Interviewer: The target is a gamma-glutamylcyclotransferase family protein.

Target sequence: MSRMRWKAAALGGAIVGLWGLIAHMPVYLPPVTPAMLDAQPAQDSGPQDVFGYATLKHSLLRFVVIGRPVSAAPAQLEGFLREGRDLRRDSGSVVAGQVFTVGPEGLLRLDRYERLGERYRRDLRTLNDGRDVWVYQLLPAARQ

Starting minibinder sequence: SLAARALRAFLEVLLAAVREQARQERERQRGRPRAYLEQIAREYEADLEDMREQFEYVARRLQ

In silico complex, binder last:
């Protein structure tokens, strides 16, 4: 057996293992908290739309956090202005971002990543096209 | 620990990919006003900093 075939098998095993970890065992995310469980939509609410204006605009980050590839579409949120990693209400302003859809586990993974209740809160906002989307904003204690 | 080192290595790969996207975006936006290009750069820097903070939080807890 050539050294090249052994290296290819080892690489394949590592990729499968990494995929399984991302999909099923996200120990690299902050832990679930009671605040996150209290914030989950009702059990039968169906898919949830999320608006990402900062880190969540990046597809690789969405994949790692959500545990599967998630495509997003461009969208705009009226009445807000992006300041760093946060939003400030500002009538007349528009924030460009991305909208994507997650199930219950995906939303919980996003809450873990954002450390909902500690660093971020999320509120339901309505886009220009009538869709209701979750938007993460920094809690006052997390602002500079 | 080995887990913390692995997470930090993964973080550096993620940050490198985002930096490359930032470079490509600046090239696509050549000719735009300087203030617009500076805004895009600040937004990418804020994203990189936030990603680093969140993964470092977990990495510290794995040690």

Designer: All structures and binding effects discussed here are computed, not measured.

Interviewer: What happens with E43D and V58P in the binder?

Designer: Predicted affinity falls. D43 adds a salt bridge to target R82, but where V58 rests against target Y28, L29 and P30, proline reaches only Y28. Proline also tends to disrupt helices, so it may cost the binder's second helix more than the bridge returns.

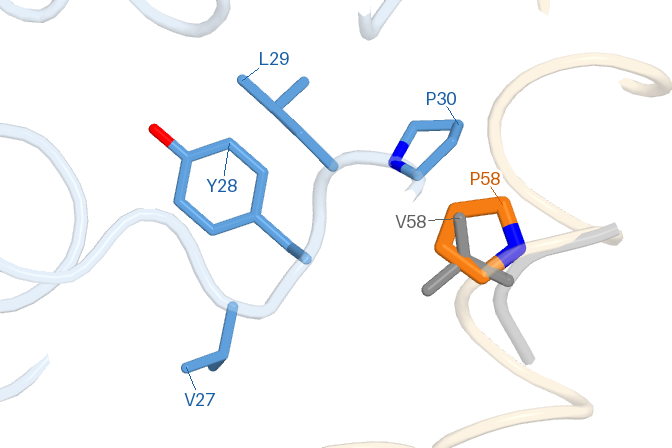
V58P beside target Y28, L29 and P30, with the old side chain gray, the new one orange and target residues blue. Here and below, any dashes link polar atoms that lie close in one sampled model; the text goes by what most predictions agree on, which may be fewer bonds.

Interviewer: What about E43R with Y57R?

Designer: The modelled interface deteriorates. R43 still touches target R82, now positive against positive, while R57 sits by target R115 and loses the tyrosine's contact with target P30. Repulsion is plausible at both sites.

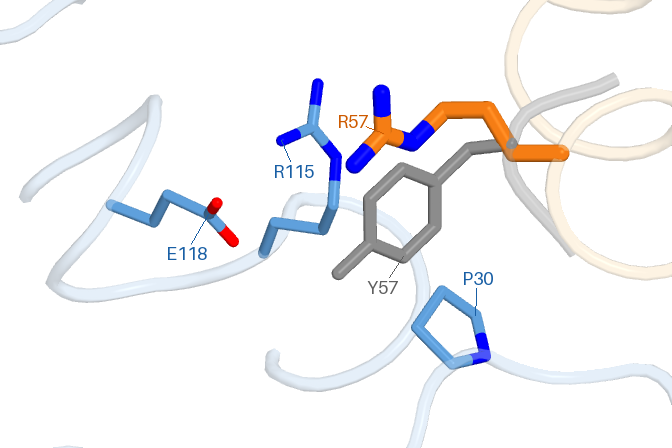
Y57R near target P30, R115 and E118.

Interviewer: And Q54E with Y57E?

Designer: This pair is predicted to weaken binding. E54 forms salt bridges with target R115 and R119 but lacks glutamine's hydrogen bond to the target Y113 backbone, and E57 loses target P30. Complementary charge apparently cannot make up for an amide's donor group and a ring's packing.

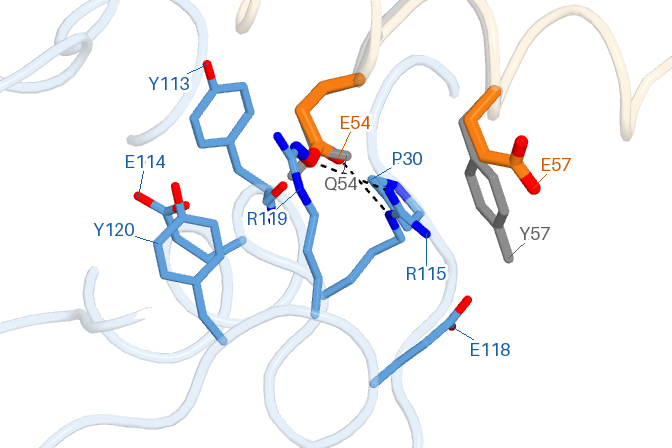
Q54E and Y57E with target P30, Y113, R115 and R119.

Interviewer: How does the A46D, M51I mutant fare?

Designer: Predicted affinity rises, and it becomes the baseline. I51 keeps methionine's contacts with target T55 and L61 while releasing H58. D46 only grazes the target, whereas alanine lies against its G84. The less flexible isoleucine may fit better, but the contacts offer no clear explanation.

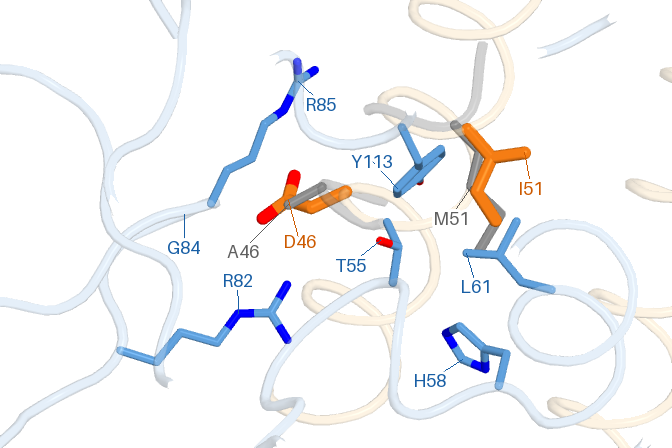
M51I and A46D among target T55, H58, L61 and G84.

Interviewer: What do Q21L and D47S do on that baseline?

Designer: Predicted affinity falls sharply, and the binder sits differently. D47 nestles against target A54, T55 and H58, with a hydrogen bond to H58 and a salt bridge to R82; serine instead meets target Y113. L21 trades a hydrogen bond to target S59 for packing against H58. The lost polar links may help set the binder's orientation.

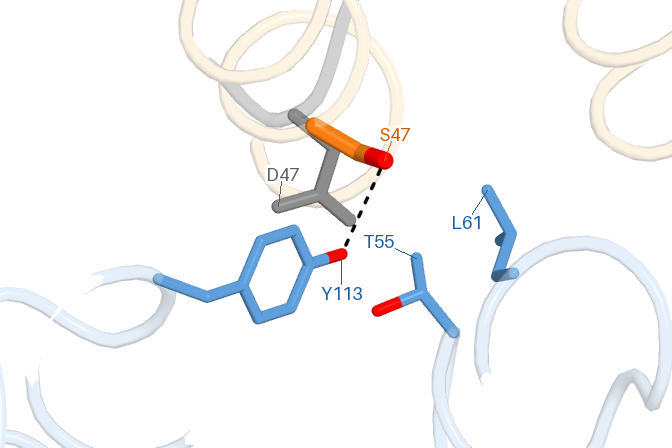
D47S with target T55, L61 and Y113, the old binder superimposed on the new pose.

Interviewer: What about D50E and Y57W?

Designer: The modelled interface improves, so both are carried forward. E50 retains the salt bridges to target R85 and R119, and its longer side chain also reaches target Y120 with a hydrogen bond. W57 keeps target P30 and R115 and adds P31. Broad aromatic rings suit proline surfaces, though either replacement could supply the gain.

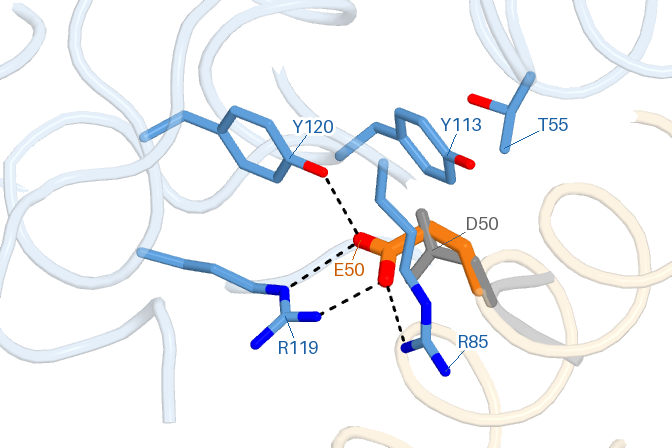
D50E beside target T55, R85, R119 and Y120.

Interviewer: And D46E together with W57Y?

Designer: Predicted affinity is about level, and the baseline stays. E46 exchanges contact with target G84 for a salt bridge to R85. Y57 loses target P31 but hydrogen-bonds to E118. These gains and losses may offset each other.

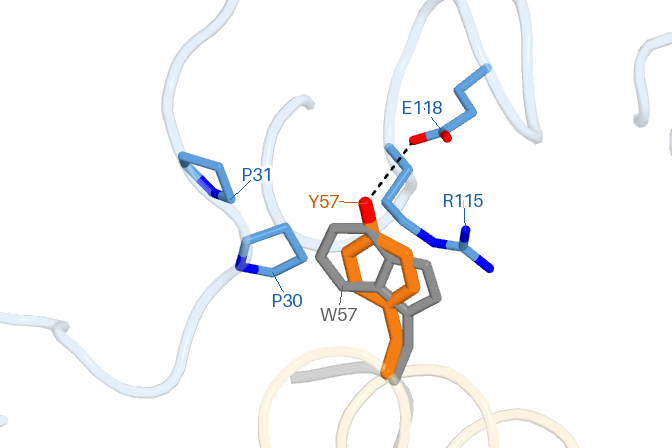
W57Y near target P30, P31, R115 and E118.

Interviewer: How do E49G and E50L turn out?

Designer: They are predicted to weaken binding greatly. G49 loses its hold on target R85. L50 still touches target T55 and R85 but cannot form the salt bridges or the hydrogen bond to target Y120. Stripping two acids from this basic patch is the likely cost, and glycine may also loosen the helix.

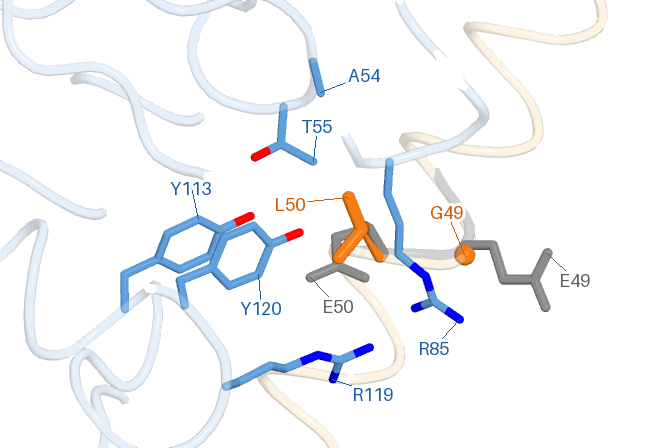
E50L and E49G with target T55, R85, R119 and Y120.

Interviewer: What follows from Q54N and W57V?

Designer: The modelled interface deteriorates markedly. N54 still hydrogen-bonds to target Y113, but glutamine's bonds to that residue's backbone and to target R115 disappear. V57 keeps target R115 while losing P30 and P31. Both side chains seem too short for the original contacts.

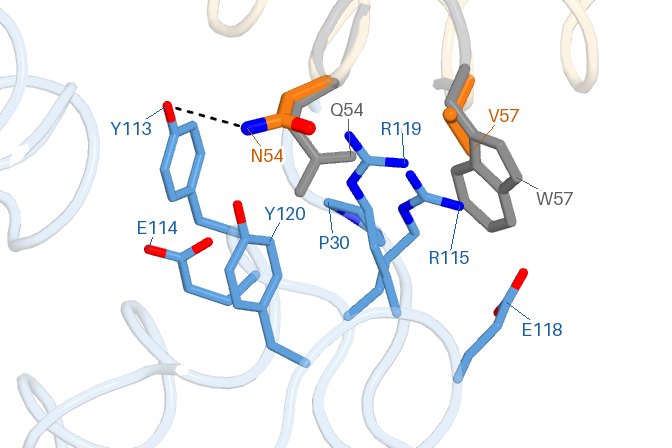
Q54N and W57V beside target P30, Y113 and R115.

Interviewer: And the mutant with E43M and Q54L?

Designer: Predicted affinity falls steeply. M43 stays against target R82 but loses the salt bridge to target K57. L54 touches target Y113 without glutamine's hydrogen bonds to it and to R115. Leucine is close to glutamine in size, which suggests that filling this space is insufficient, although the pair shares the outcome.

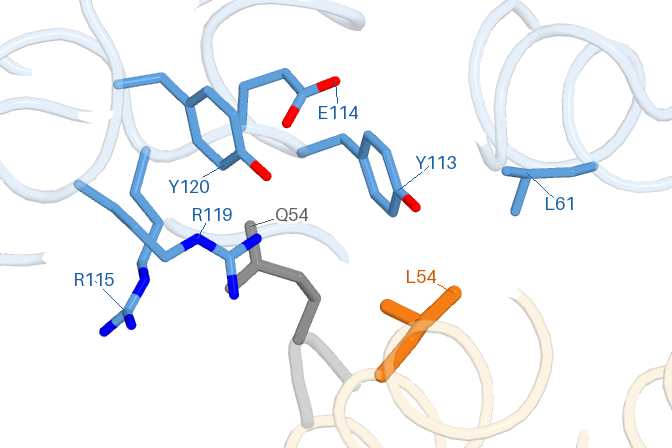
Q54L among target L61, Y113, R115 and R119.

Interviewer: What about E43D with E53Q?

Designer: Together they are predicted to weaken binding. Position 43 switches its salt bridge from target K57 to R82. Q53 replaces salt bridges to target R85 and R119 with hydrogen bonds, and binder E49 loses its bridge too. That arginine pair probably prefers a charged partner.

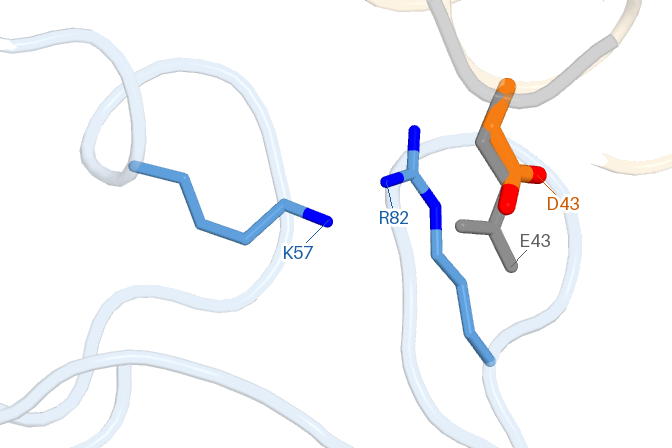
E43D with target K57 and R82.

Interviewer: How does E43V combine with F55N?

Designer: The modelled interface deteriorates substantially. V43 still touches target R82 but loses the backbone hydrogen bond to it and the bridge to target K57. F55 lies against target L61, V64 and Y113, whereas asparagine merely brushes Y28. Uncovering that hydrophobic patch could account for much of the loss.

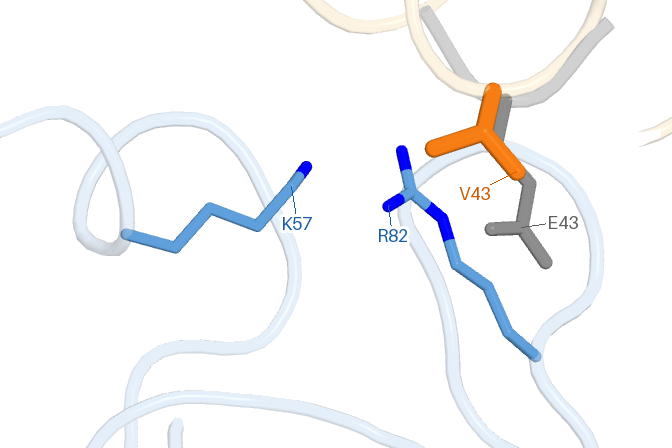
E43V beside target K57 and R82.

Interviewer: What happens with F10D and V58E?

Designer: Predicted affinity falls. D10 leaves phenylalanine's partners, target L18 and V64, for G17, G20 and L21. E58 keeps target Y28 and P30 but loses L29. Both put charge against largely nonpolar surfaces, where shedding water probably brings little in return.

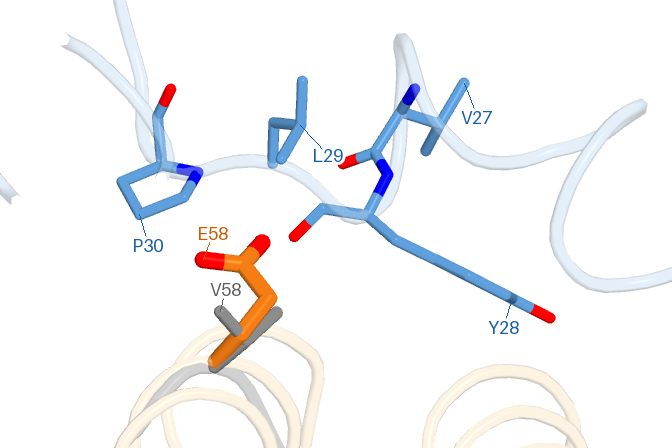
V58E near target Y28, L29 and P30.

Interviewer: And E49D plus Q54Y?

Designer: This mutant is predicted to weaken binding. The shorter D49 scarcely reaches target R85, losing the salt bridge. Y54 still rests on target Y113, but bonds to the target Y28 backbone in place of Y113 and R115. The new bond seems not to repay these losses.

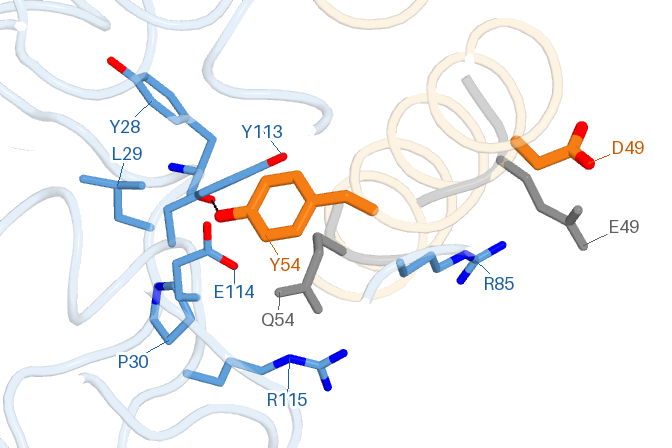
Q54Y and E49D with target Y28, R85, Y113 and R115.

Interviewer: What do E43D and E50A give?

Designer: The modelled interface deteriorates. D43 again bridges to target R82 instead of K57. A50 retains only packing against target R85, giving up the salt bridges and the contacts with target T55 and Y120. As with leucine, this suggests that position 50 benefits from an acid.

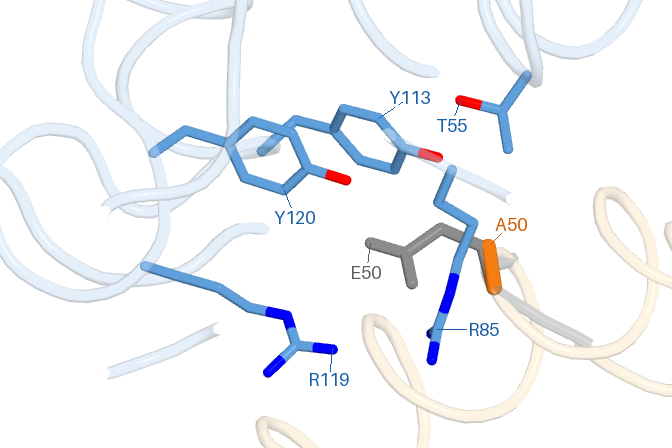
E50A among target T55, R85, R119 and Y120.

Interviewer: How about F10M and E43Y?

Designer: Predicted affinity hardly changes, so neither is kept. M10 holds target V64 but not L18. Y43 loses the bridge to target K57, stays against R82 and adds a hydrogen bond to its backbone. A negative charge at 43 therefore appears dispensable, at least in this pairing.

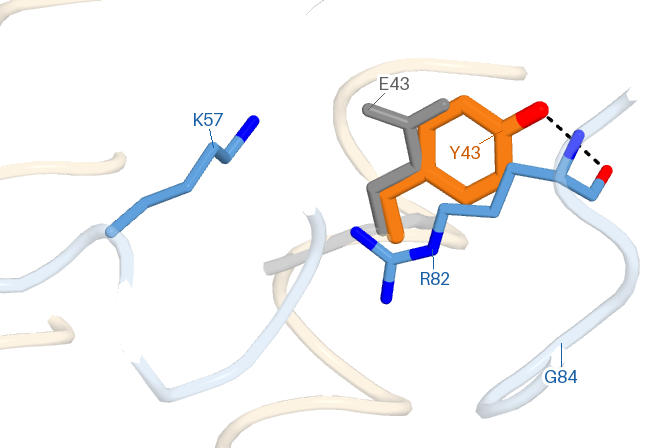
E43Y beside target K57, R82 and G84.

Interviewer: What is the result of L14V with I51M?

Designer: Predicted affinity falls. Position 14 shifts from target L60 to V64, while M51 keeps target T55 and L61 and regains H58. This agrees with the earlier mutant that introduced isoleucine, though neither isolates position 51. Touching more residues need not mean fitting better.

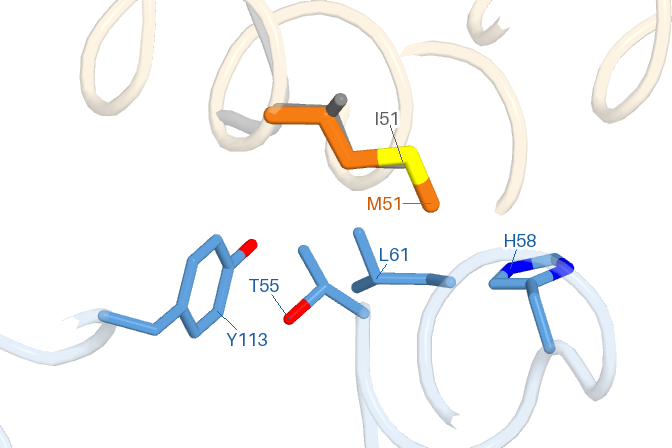
I51M with target T55, H58, L61 and Y113.

Interviewer: And L7R with E43R?

Designer: The pair is predicted to weaken binding. R7 settles against target Y28, which leucine only skims. R43 loses the bridge to target K57 and puts positive charge beside R82. Repulsion there would fit both mutants containing this arginine.

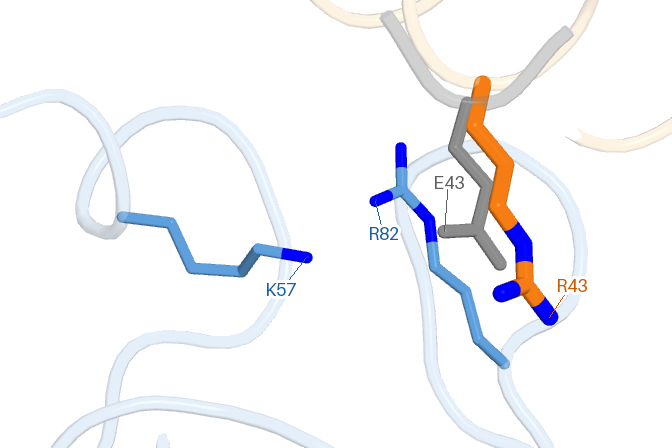
E43R near target K57 and R82.

Interviewer: What about A17L and E25K?

Designer: The modelled interface improves, and both join the baseline. L17, like alanine, has only glancing contact with target L60. E25 has no lasting partner on the target, but lysine hydrogen-bonds to target H58 and the backbone of K57. Those bonds may secure the first helix, although a contribution from leucine cannot be excluded.

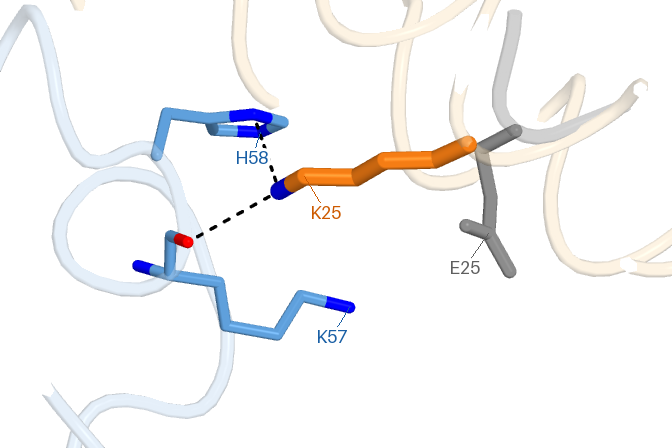
E25K beside target K57 and H58.

Interviewer: Which design comes out best overall?

Designer: The one carrying A17L, E25K, A46D, D50E, M51I and Y57W. Its predicted affinity is far above that of the start, and its interface is modelled with confidence.

Its sequence is: SLAARALRAFLEVLLALVREQARQKRERQRGRPRAYLEQIAREYEDDLEEIREQFEWVARRLQ

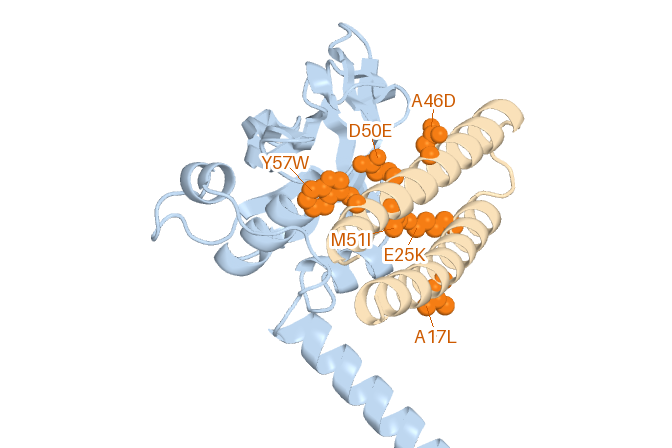
The whole final complex, with the target pale blue, the binder pale orange and side chains that differ from the start as orange spheres.

Interviewer: What does this target want from a binder?

Designer: The predictions favor a second helix that presents acids to the target's basic residues: binder D47 at target R82 and H58, and binder E50 and E53 at target R85 and R119, with E50 long enough to reach target Y120. At binder position 54 they favor glutamine, which bonds to target R115 and the Y113 backbone.

They also favor hydrophobic cover: binder I51 on target T55 and L61, binder F55 on target Y28, V64 and Y113, and a large aromatic at 57 with valine at 58 along the target loop from Y28 to P31. From the first helix, binder F10 and L14 meet target V64, while binder Q21 and K25 hydrogen-bond to the target stretch from K57 to S59.

Because the replacements come in pairs, preferences at single positions remain inferences. With that limit, the predictions argue against arginine at binder positions 43 or 57, neutral residues at 47, 50 or 53, changes to Q54, small side chains at 55 or 57, acids at 10 or 58, and proline or glycine within the second helix.